The target was a nuclear transport factor 2 family protein from Woeseia sp.

Target sequence: MSSGNDDKSAITETITMYLDGIRKHDTKLVSAAFHPQAILSSHYEEEFSIVPAARSIVDYMNTTPPATESSPDFSGEILSIEQKGTIATAVIAENALEGLNFTTYFHLHKVDGNWLISSKATYGEPV

Starting minibinder sequence: SKEIQREAFRLRIKLDRIRYKARDEGESEPELVKDSKELLKELIELAKHLSDDPTDKRAAKVLLAIAEFLHDIVGSSDSDFAELYKEFKKRI

Here is the predicted structure of the unmutated complex.
């Protein structure tokens, strides 16, 4: 119970590193937030995919303009964190990213003392 | 427009699926080419509706990025794809 505050702070740091990576167009920060085997699942209307998360996001970033150019109003917010032992879930808002507002669900695990994102699921809707 | 933004996001999900298939050793090259041509046809259709509106200009950059990735994996090895890519480039 008392270690929960330390863990939630570490989880916040990992998620903030991801959001900063997106904002700064820093693919190393984005990669560092994810476990190497993490998945990204995306579902919109009839389209669905499950892909390697860090690689897919980094590939996308390498082929698109920085968020400071394409998404000048981008903001990221942590809406909630629920943690139990070495696992956690978090709900994130990624606002005004390429004309969409995203609600993003993260799962995180503490692996070798580090909190890493193990899965990302995201739902977009027009700004 | 909001419709164009929604469609661009949907097409990015299709791109993600193609990227994953392109990295799998078990995925056949003809199927990958087929999927890439179908996505490029959708890109062409969406490009026909782009306006001078700033949000549509931003969407156009996303569509171009998708098409360039598809071109990198298919290249000039498929004549139908090459014709579709030329048509897309004229509209973008």
């Amino acid at each position: 119970m008392s270690s929960g505050n330390d863990d939630k702070s570490a989880i916040t740091e990992t998620i903030t590193m991801y959001l900063d990576g997106i904002r700064k167009h820093d693919t190393k920060l984005v990669s560092a937030a994810f476990h190497p085997q993490a998945i990204l699942s995306s579902h919109y209307e009839e389209e669905f995919s499950i892909v390697p998360a860090a690689r897919s996001i980094v590939d996308y970033m390498n082929t698109t303009p920085p968020a400071t150019e394409s998404s000048p109003d981008f903001s990221g917010e942590i809406l909630s964190i629920e943690q139990k032992g070495t696992i956690a879930t978090a709900v994130i808002a990624e606002n005004a990213l390429e004309g969409l507002n995203f609600t993003t669900y993260f799962h995180l695990h503490k692996v070798d003392g580090n909190w890493l994102i193990s899965s990302k699921a995201t739902y977009g809707e027009p700004v | 427009s909001k419709e164009i933004q929604r469609e661009a996001f949907r097409l990015r999900i299709k791109l993600d699926r193609i990227r994953y298939k392109a990295r799998d050793e078990g995925e056949s090259e003809p199927e990958l080419v087929k999927d890439s041509k179908e996505l490029l046809k959708e890109l062409i259709e969406l490009a026909k509706h782009l306006s001078d509106d700033p949000t549509d200009k931003r969407a156009a950059k996303v569509l171009l990025a998708i098409a360039e990735f598809l071109h990198d994996i298919v290249g000039s090895s498929d004549s139908d794809f090459a014709e579709l890519y030329k048509e897309f480039k004229k509209r973008i």

All structures and binding effects described here were predicted by computation, and none was measured.

The first trial made Tyr20→Phe in helix 1 of the binder, where the tyrosine lay against the target's Val51 and Pro52. Computed against the reference (the best design so far, here the starting one), binding was about level, and the substitution was not kept. Phenylalanine held both contacts, suggesting that the hydroxyl contributed little.

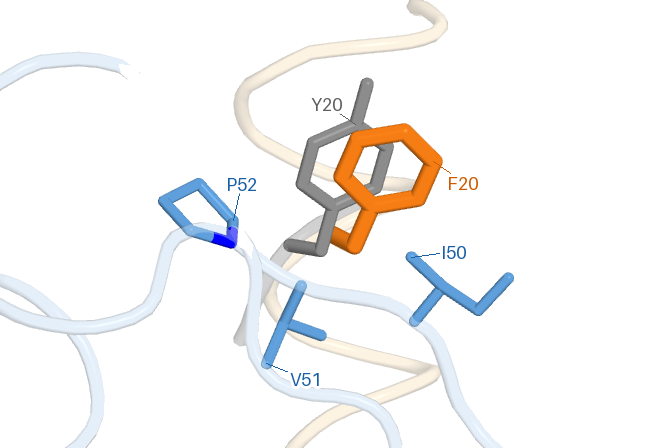
Tyr20→Phe beside target Ile50, Val51 and Pro52, with the old side chain in gray, the new one in orange and target residues in blue. Dashes in these pictures mark polar contacts in a single prediction; the discussion ignores those that don't recur across predictions.

Trial 2 introduced Arg17→Val at a helix 1 position that only grazed target Phe48 and Ser49. Given this substitution, binding was expected to be essentially unaltered, and the reference stood. Valine made the same marginal contacts, so the arginine's length and charge were probably doing little in this design.

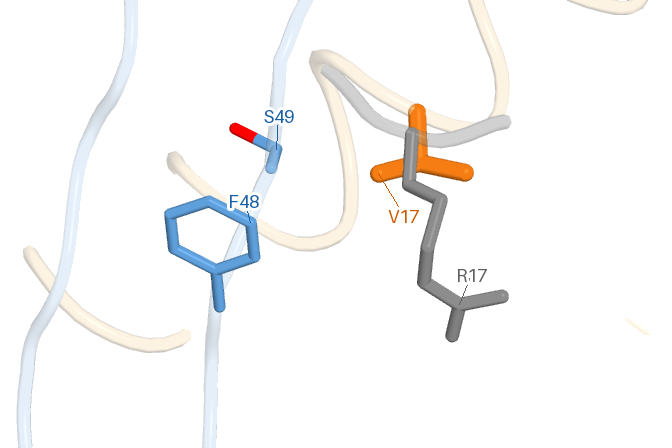
Arg17→Val with target Phe48 and Ser49.

Trial 3 combined Gln5→Glu and Phe9→Leu in helix 1. The glutamine had rested on target Gly99, and the phenylalanine among target Tyr44, Leu100 and Phe102. With this pair, the binder was predicted to bind less avidly, and both were discarded. No reliable binding arrangement emerged, leaving the new contacts unknown and the two effects inseparable.

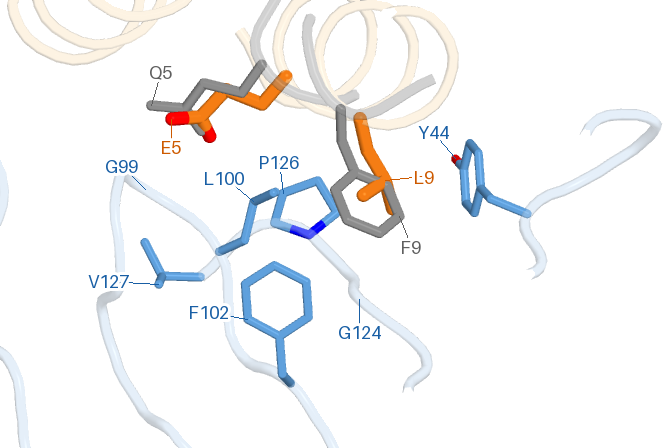
Gln5→Glu and Phe9→Leu, with target residues including Tyr44, Gly99, Leu100 and Phe102.

Trial 4 applied Phe9→Leu alone at the same hydrophobic patch. Predicted affinity was maintained, and the reference did not change. Leucine retained the ring's partners and also reached target Gly124, so an aliphatic side chain appeared sufficient. The preceding loss therefore probably involved binder Glu5, alone or with the leucine, perhaps because it brought a negative charge near target Glu98.

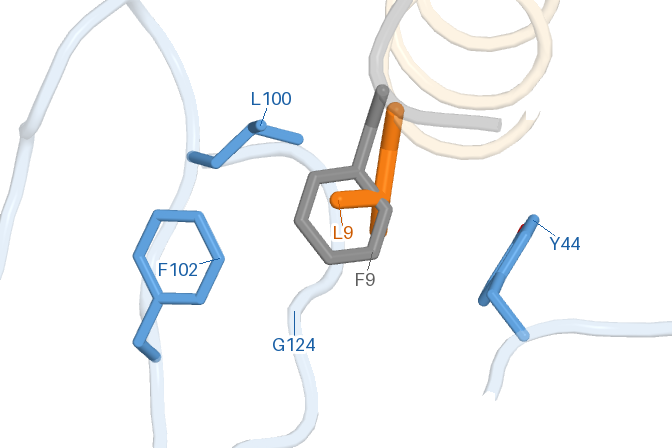
Phe9→Leu among target Tyr44, Leu100, Phe102 and Gly124.

Trial 5 joined Arg6→Phe in helix 1 with Arg58→His and Val62→Met in helix 3. Binder Arg6 had contacted target Tyr44 and Pro126, Arg58 had met target Ser70, and Val62 had brushed target Tyr60 and Glu98. The computed effect on binding was negative relative to the reference, and the set was dropped. The binder could not be placed on the target with confidence, so no contact or single substitution could be blamed.

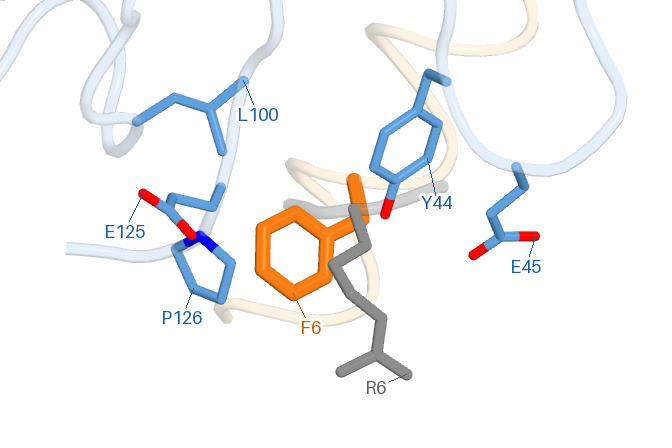
Arg6→Phe, with target residues including Tyr44, Leu100 and Pro126.

In trial 6, Tyr20→Gln replaced the ring over target Val51 and Pro52 with a flexible amide. The model expected much the same binding, and the tyrosine stayed. Glutamine touched Val51 but not Pro52, which suggested that the proline contact was dispensable.

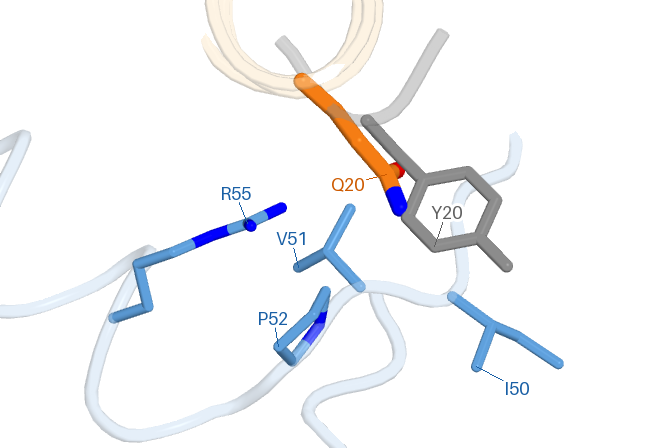
Tyr20→Gln near target Ile50, Val51, Pro52 and Arg55.

Trial 7 paired Arg12→Phe in helix 1 with Ala65→Gly in helix 3. The arginine had lain against target Tyr60 and formed a salt bridge with target Glu98, while the alanine had contacted target Thr63. With these substitutions, the binder was predicted to hold the target more avidly, and it became the reference. Phe12 covered target Asp59 and Tyr60, whereas Gly65 scarcely reached Thr63. Binder Phe9 also gained contact with target Tyr60, and binder Lys14 formed a salt bridge with target Glu47. Aromatic packing around Tyr60 plausibly outweighed the lost ion pair, although neither substitution was tested alone.

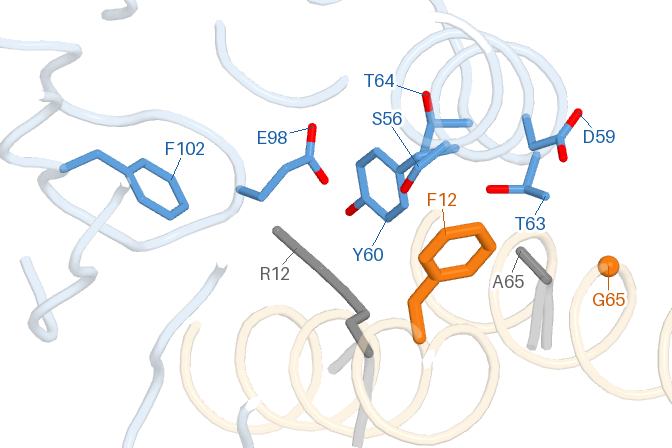
Arg12→Phe and Ala65→Gly, with target residues including Asp59, Tyr60, Thr63 and Glu98.

Trial 8 made Tyr20→His, where the tyrosine still sat on target Val51 and Pro52. Predicted affinity worsened sharply, and the variant was rejected. Histidine preserved both contacts, but farther along the helix binder Arg6 and Phe9 left target Tyr44, and Arg6 lost a hydrogen bond to the backbone of target Gly99. Binder Arg23 and Asp24 meanwhile gained salt bridges. The helix may have shifted, but the local contacts did not explain so large a loss.

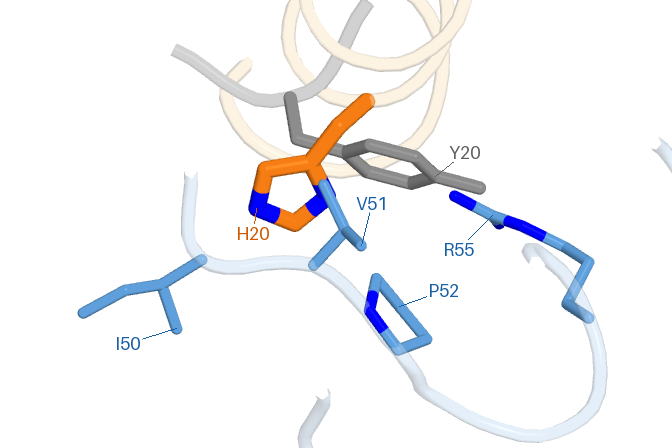
Tyr20→His beside target Ile50, Val51, Pro52 and Arg55.

Trial 9 comprised Arg10→Lys in helix 1 and Arg58→Pro and Val62→Thr in helix 3. Arg10 had touched target Tyr44 and paired with target Glu47, Arg58 had stretched across target Pro65, Glu69 and Ser70, and Val62 had only skirted target Tyr60, Thr63 and Thr64. Computed against the reference, the outcome was positive for binding, and all three were carried forward. Lys10 stayed on Tyr44 but paired with target Glu45, Pro58 kept Glu69 and Ser70, and Thr62 settled against Thr64. Binder Gln5 and Phe9 also engaged target Glu98. Better charge pairing and a closer fit of helix 3 may both have contributed. Binder Arg6 and Phe9 again left Tyr44, so that change alone was unlikely to explain trial 8.

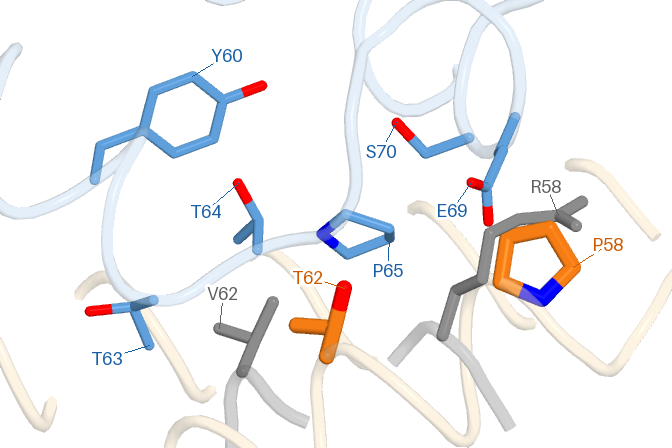
Arg58→Pro and Val62→Thr, with target residues including Thr64, Pro65, Glu69 and Ser70.

Trial 10 applied Tyr20→His to this new reference, again replacing a ring that contacted target Val51 and Pro52. Given the substitution, the model expected improved binding, and His20 was adopted. Of the two partners it kept only Val51, which offered no clear reason for a gain. Since the same substitution had been strongly unfavorable in trial 8, its effect apparently depended on how the rest of the binder sat.

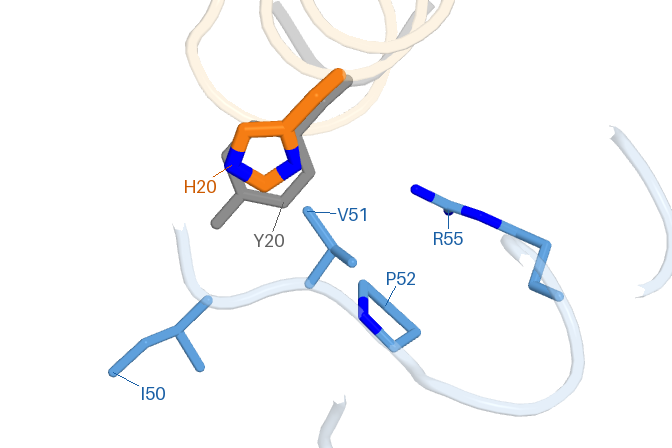
Tyr20→His with target Ile50, Val51, Pro52 and Arg55.

In trial 11, Asp16→Ala removed a helix 1 carboxylate that lay close to the like-charged target Asp59. With alanine, the binder was predicted to bind far less avidly, and aspartate was retained. Ala16 made only glancing contact with target Val51. Elsewhere, binder Lys2 lost target Val127, binder Ile13 lost target Tyr44, and binder Arg19 lost its hydrogen bond to target Thr63. The aspartate may have helped position the helix through polar interactions worth more than the apparent repulsion cost.

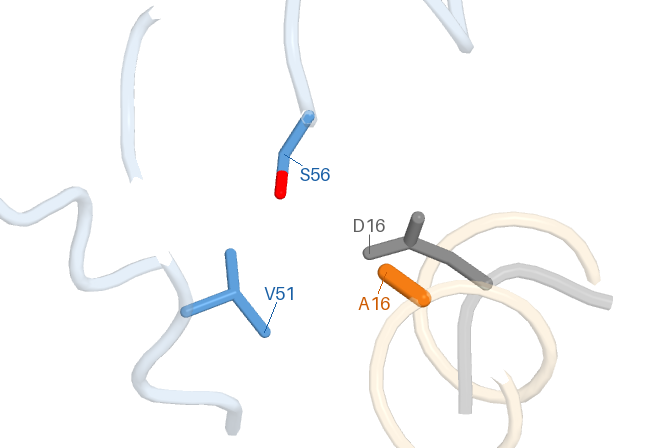
Asp16→Ala near target Val51 and Ser56.

Trial 12 made Glu83→Asp in helix 4, at a position without persistent target contact. Modelled affinity held about steady, and the reference was unchanged. The aspartate formed no lasting contact either, as might be expected of a conservative change away from the interface.

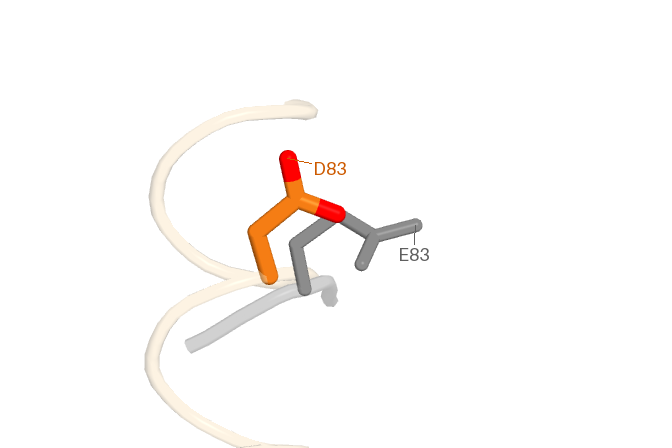
Glu83→Asp, with no target residue near enough to be drawn.

Trial 13 introduced Lys10→Tyr, replacing a side chain that touched target Tyr44 and formed a salt bridge with target Glu45. The computed effect on binding was roughly flat, so lysine remained. The new ring lay against target Tyr44 and Leu100, and this nonpolar contact may have compensated for the missing ion pair.

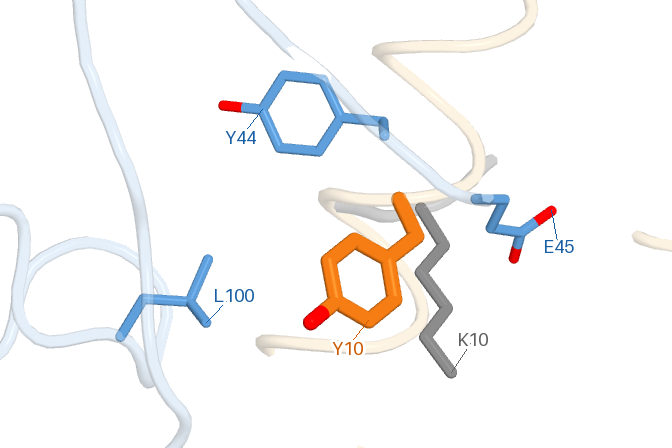
Lys10→Tyr with target Tyr44, Glu45 and Leu100.

Trial 14 combined Arg6→Leu and Asp24→Val, toward opposite ends of helix 1. Arg6 had hydrogen-bonded to the backbone of target Gly99 and lain along target Leu100 and Pro126, while Asp24 had paired with target Arg55. Given both substitutions, expected binding was greatly diminished, and neither was kept. Leu6 reached only Leu100, Val24 had no stable partner, and binder Gln5, Phe12 and Arg19 also lost contacts. Nonpolar side chains cannot supply the original polar bonds, so the helix probably loosened, although the share of each substitution was unresolved.

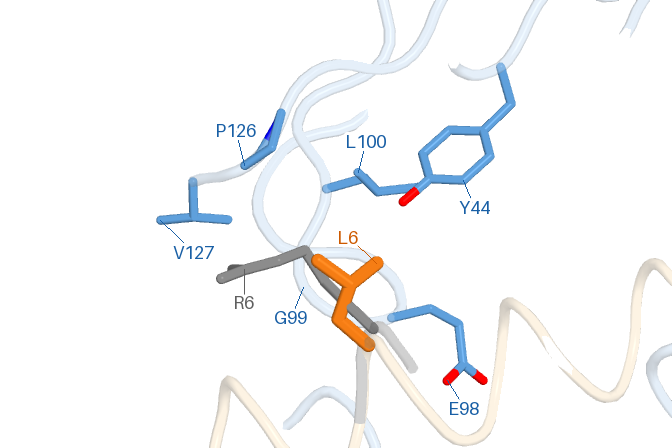
Arg6→Leu, with target residues including Gly99, Leu100 and Pro126.

Trial 15 placed Lys2→Val at the start of helix 1, where the lysine had contacted target Val127. With valine, the binder was predicted to bind much as before, and the reference stood. Val2 touched target Gly99 instead, apparently exchanging one peripheral contact for another.

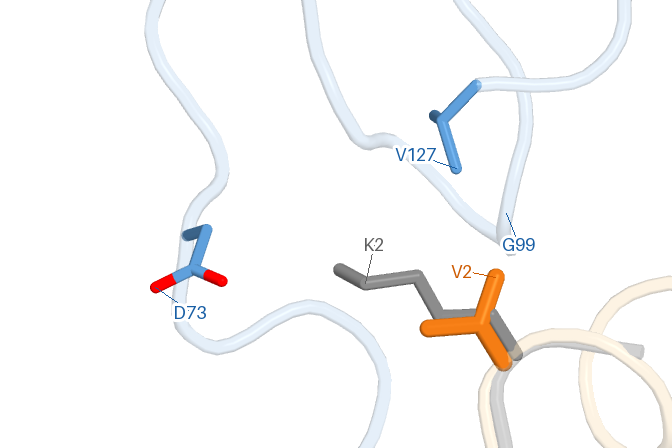
Lys2→Val near target Asp73, Gly99 and Val127.

In trial 16, Arg19→Leu replaced a helix 1 residue that had formed a salt bridge with target Asp59 and a hydrogen bond with target Thr63. Predicted affinity improved, and this design became the reference. Leucine itself hardly met Asp59, but binder Phe69 in helix 3 now rested against that residue, and binder Arg17 reached target Glu47. The benefit may have been indirect, with the shorter, helix-compatible side chain allowing its neighbors to settle closer.

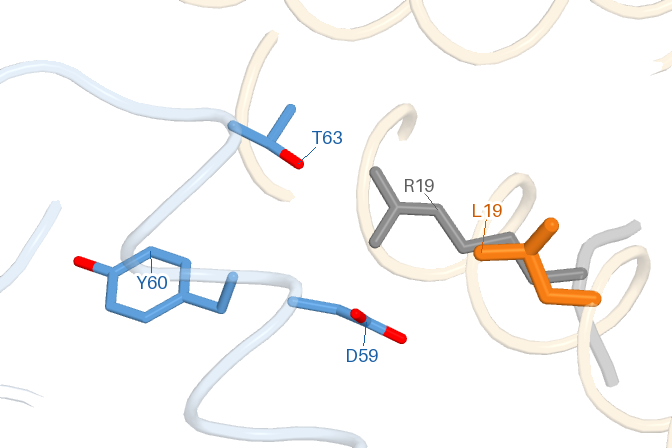
Arg19→Leu beside target Asp59, Tyr60 and Thr63.

Trial 17 made Pro58→Ile, where the proline lay against target Glu69 and Ser70. Computed against the reference, the result was negative for binding, and proline was retained. Isoleucine kept the same partners, but binder Gln5 traded its hydrogen bond with target Glu98 for one with the backbone of target Ser70, and binder Lys2 lost target Val127. The bulkier, branched side chain may have displaced this end of the binder.

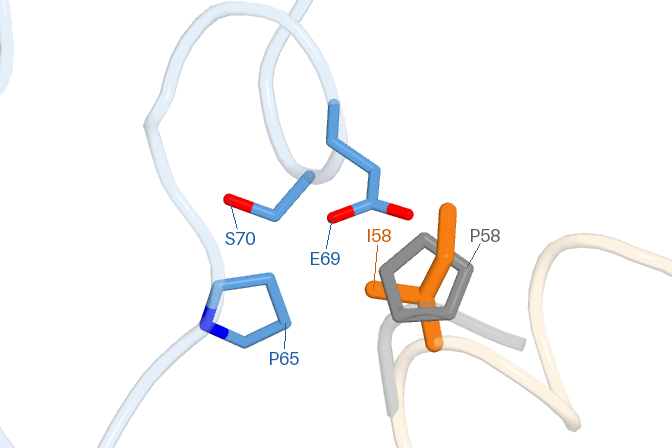
Pro58→Ile with target Pro65, Glu69 and Ser70.

The best design overall came from trial 16 and carried Arg10→Lys, Arg12→Phe, Arg19→Leu, Tyr20→His, Arg58→Pro, Val62→Thr and Ala65→Gly. It was predicted to bind far better than the starting design, and its interface was modelled with confidence.

Final sequence: SKEIQREAFKLFIKLDRILHKARDEGESEPELVKDSKELLKELIELAKHLSDDPTDKPAAKTLLGIAEFLHDIVGSSDSDFAELYKEFKKRI

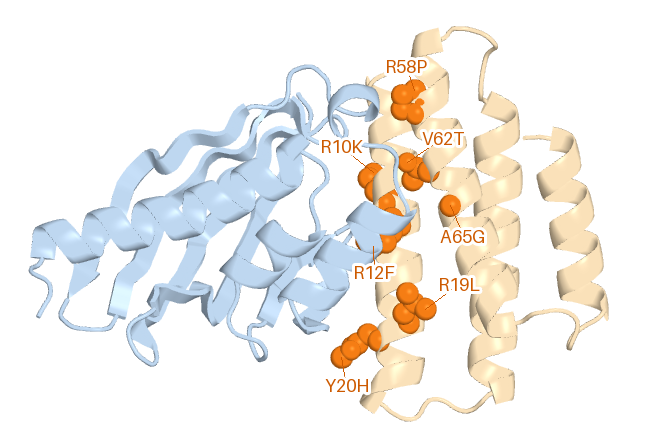
The final complex, with the target in pale blue, the binder in pale orange and side chains that differ from the start as orange spheres.

Overall, the predictions favored a binder whose helix 1 carried the interface, with a hydrophobic center and polar anchors on either side. In the final model, binder Phe9 and Phe12 met target Tyr60, Phe9 also covered target Leu100 and Phe102, and binder Ile13 lay on target Tyr44. Leucine was tolerated at position 9 in the starting design. At one end, binder Gln5 and Arg6 hydrogen-bonded to target Glu98 and the Gly99 backbone, respectively. Toward the other, binder Asp16 hydrogen-bonded to target Ser56, Arg17 paired with target Glu47, and Asp24 paired with target Arg55. Helix 3 added support through compact residues, with Pro58 against target Glu69 and Ser70 and Thr62 against target Thr64.

Among the other binder positions, the predictions accepted lysine or tyrosine at 10 and preferred leucine to arginine at 19. Position 20 accommodated several side chains against target Val51, but histidine, which in the final model hydrogen-bonded to the backbone of target Ile50, was favored only after positions 10, 58 and 62 had changed. The predictions argued against trimming Asp16 to alanine, making positions 6 and 24 nonpolar together, replacing Pro58 with isoleucine and, less certainly, placing an acid at position 5. Individual charge pairs were a poor guide, since predicted binding rose when the salt bridge at position 19 was removed and fell steeply when the apparent repulsion at position 16 was relieved.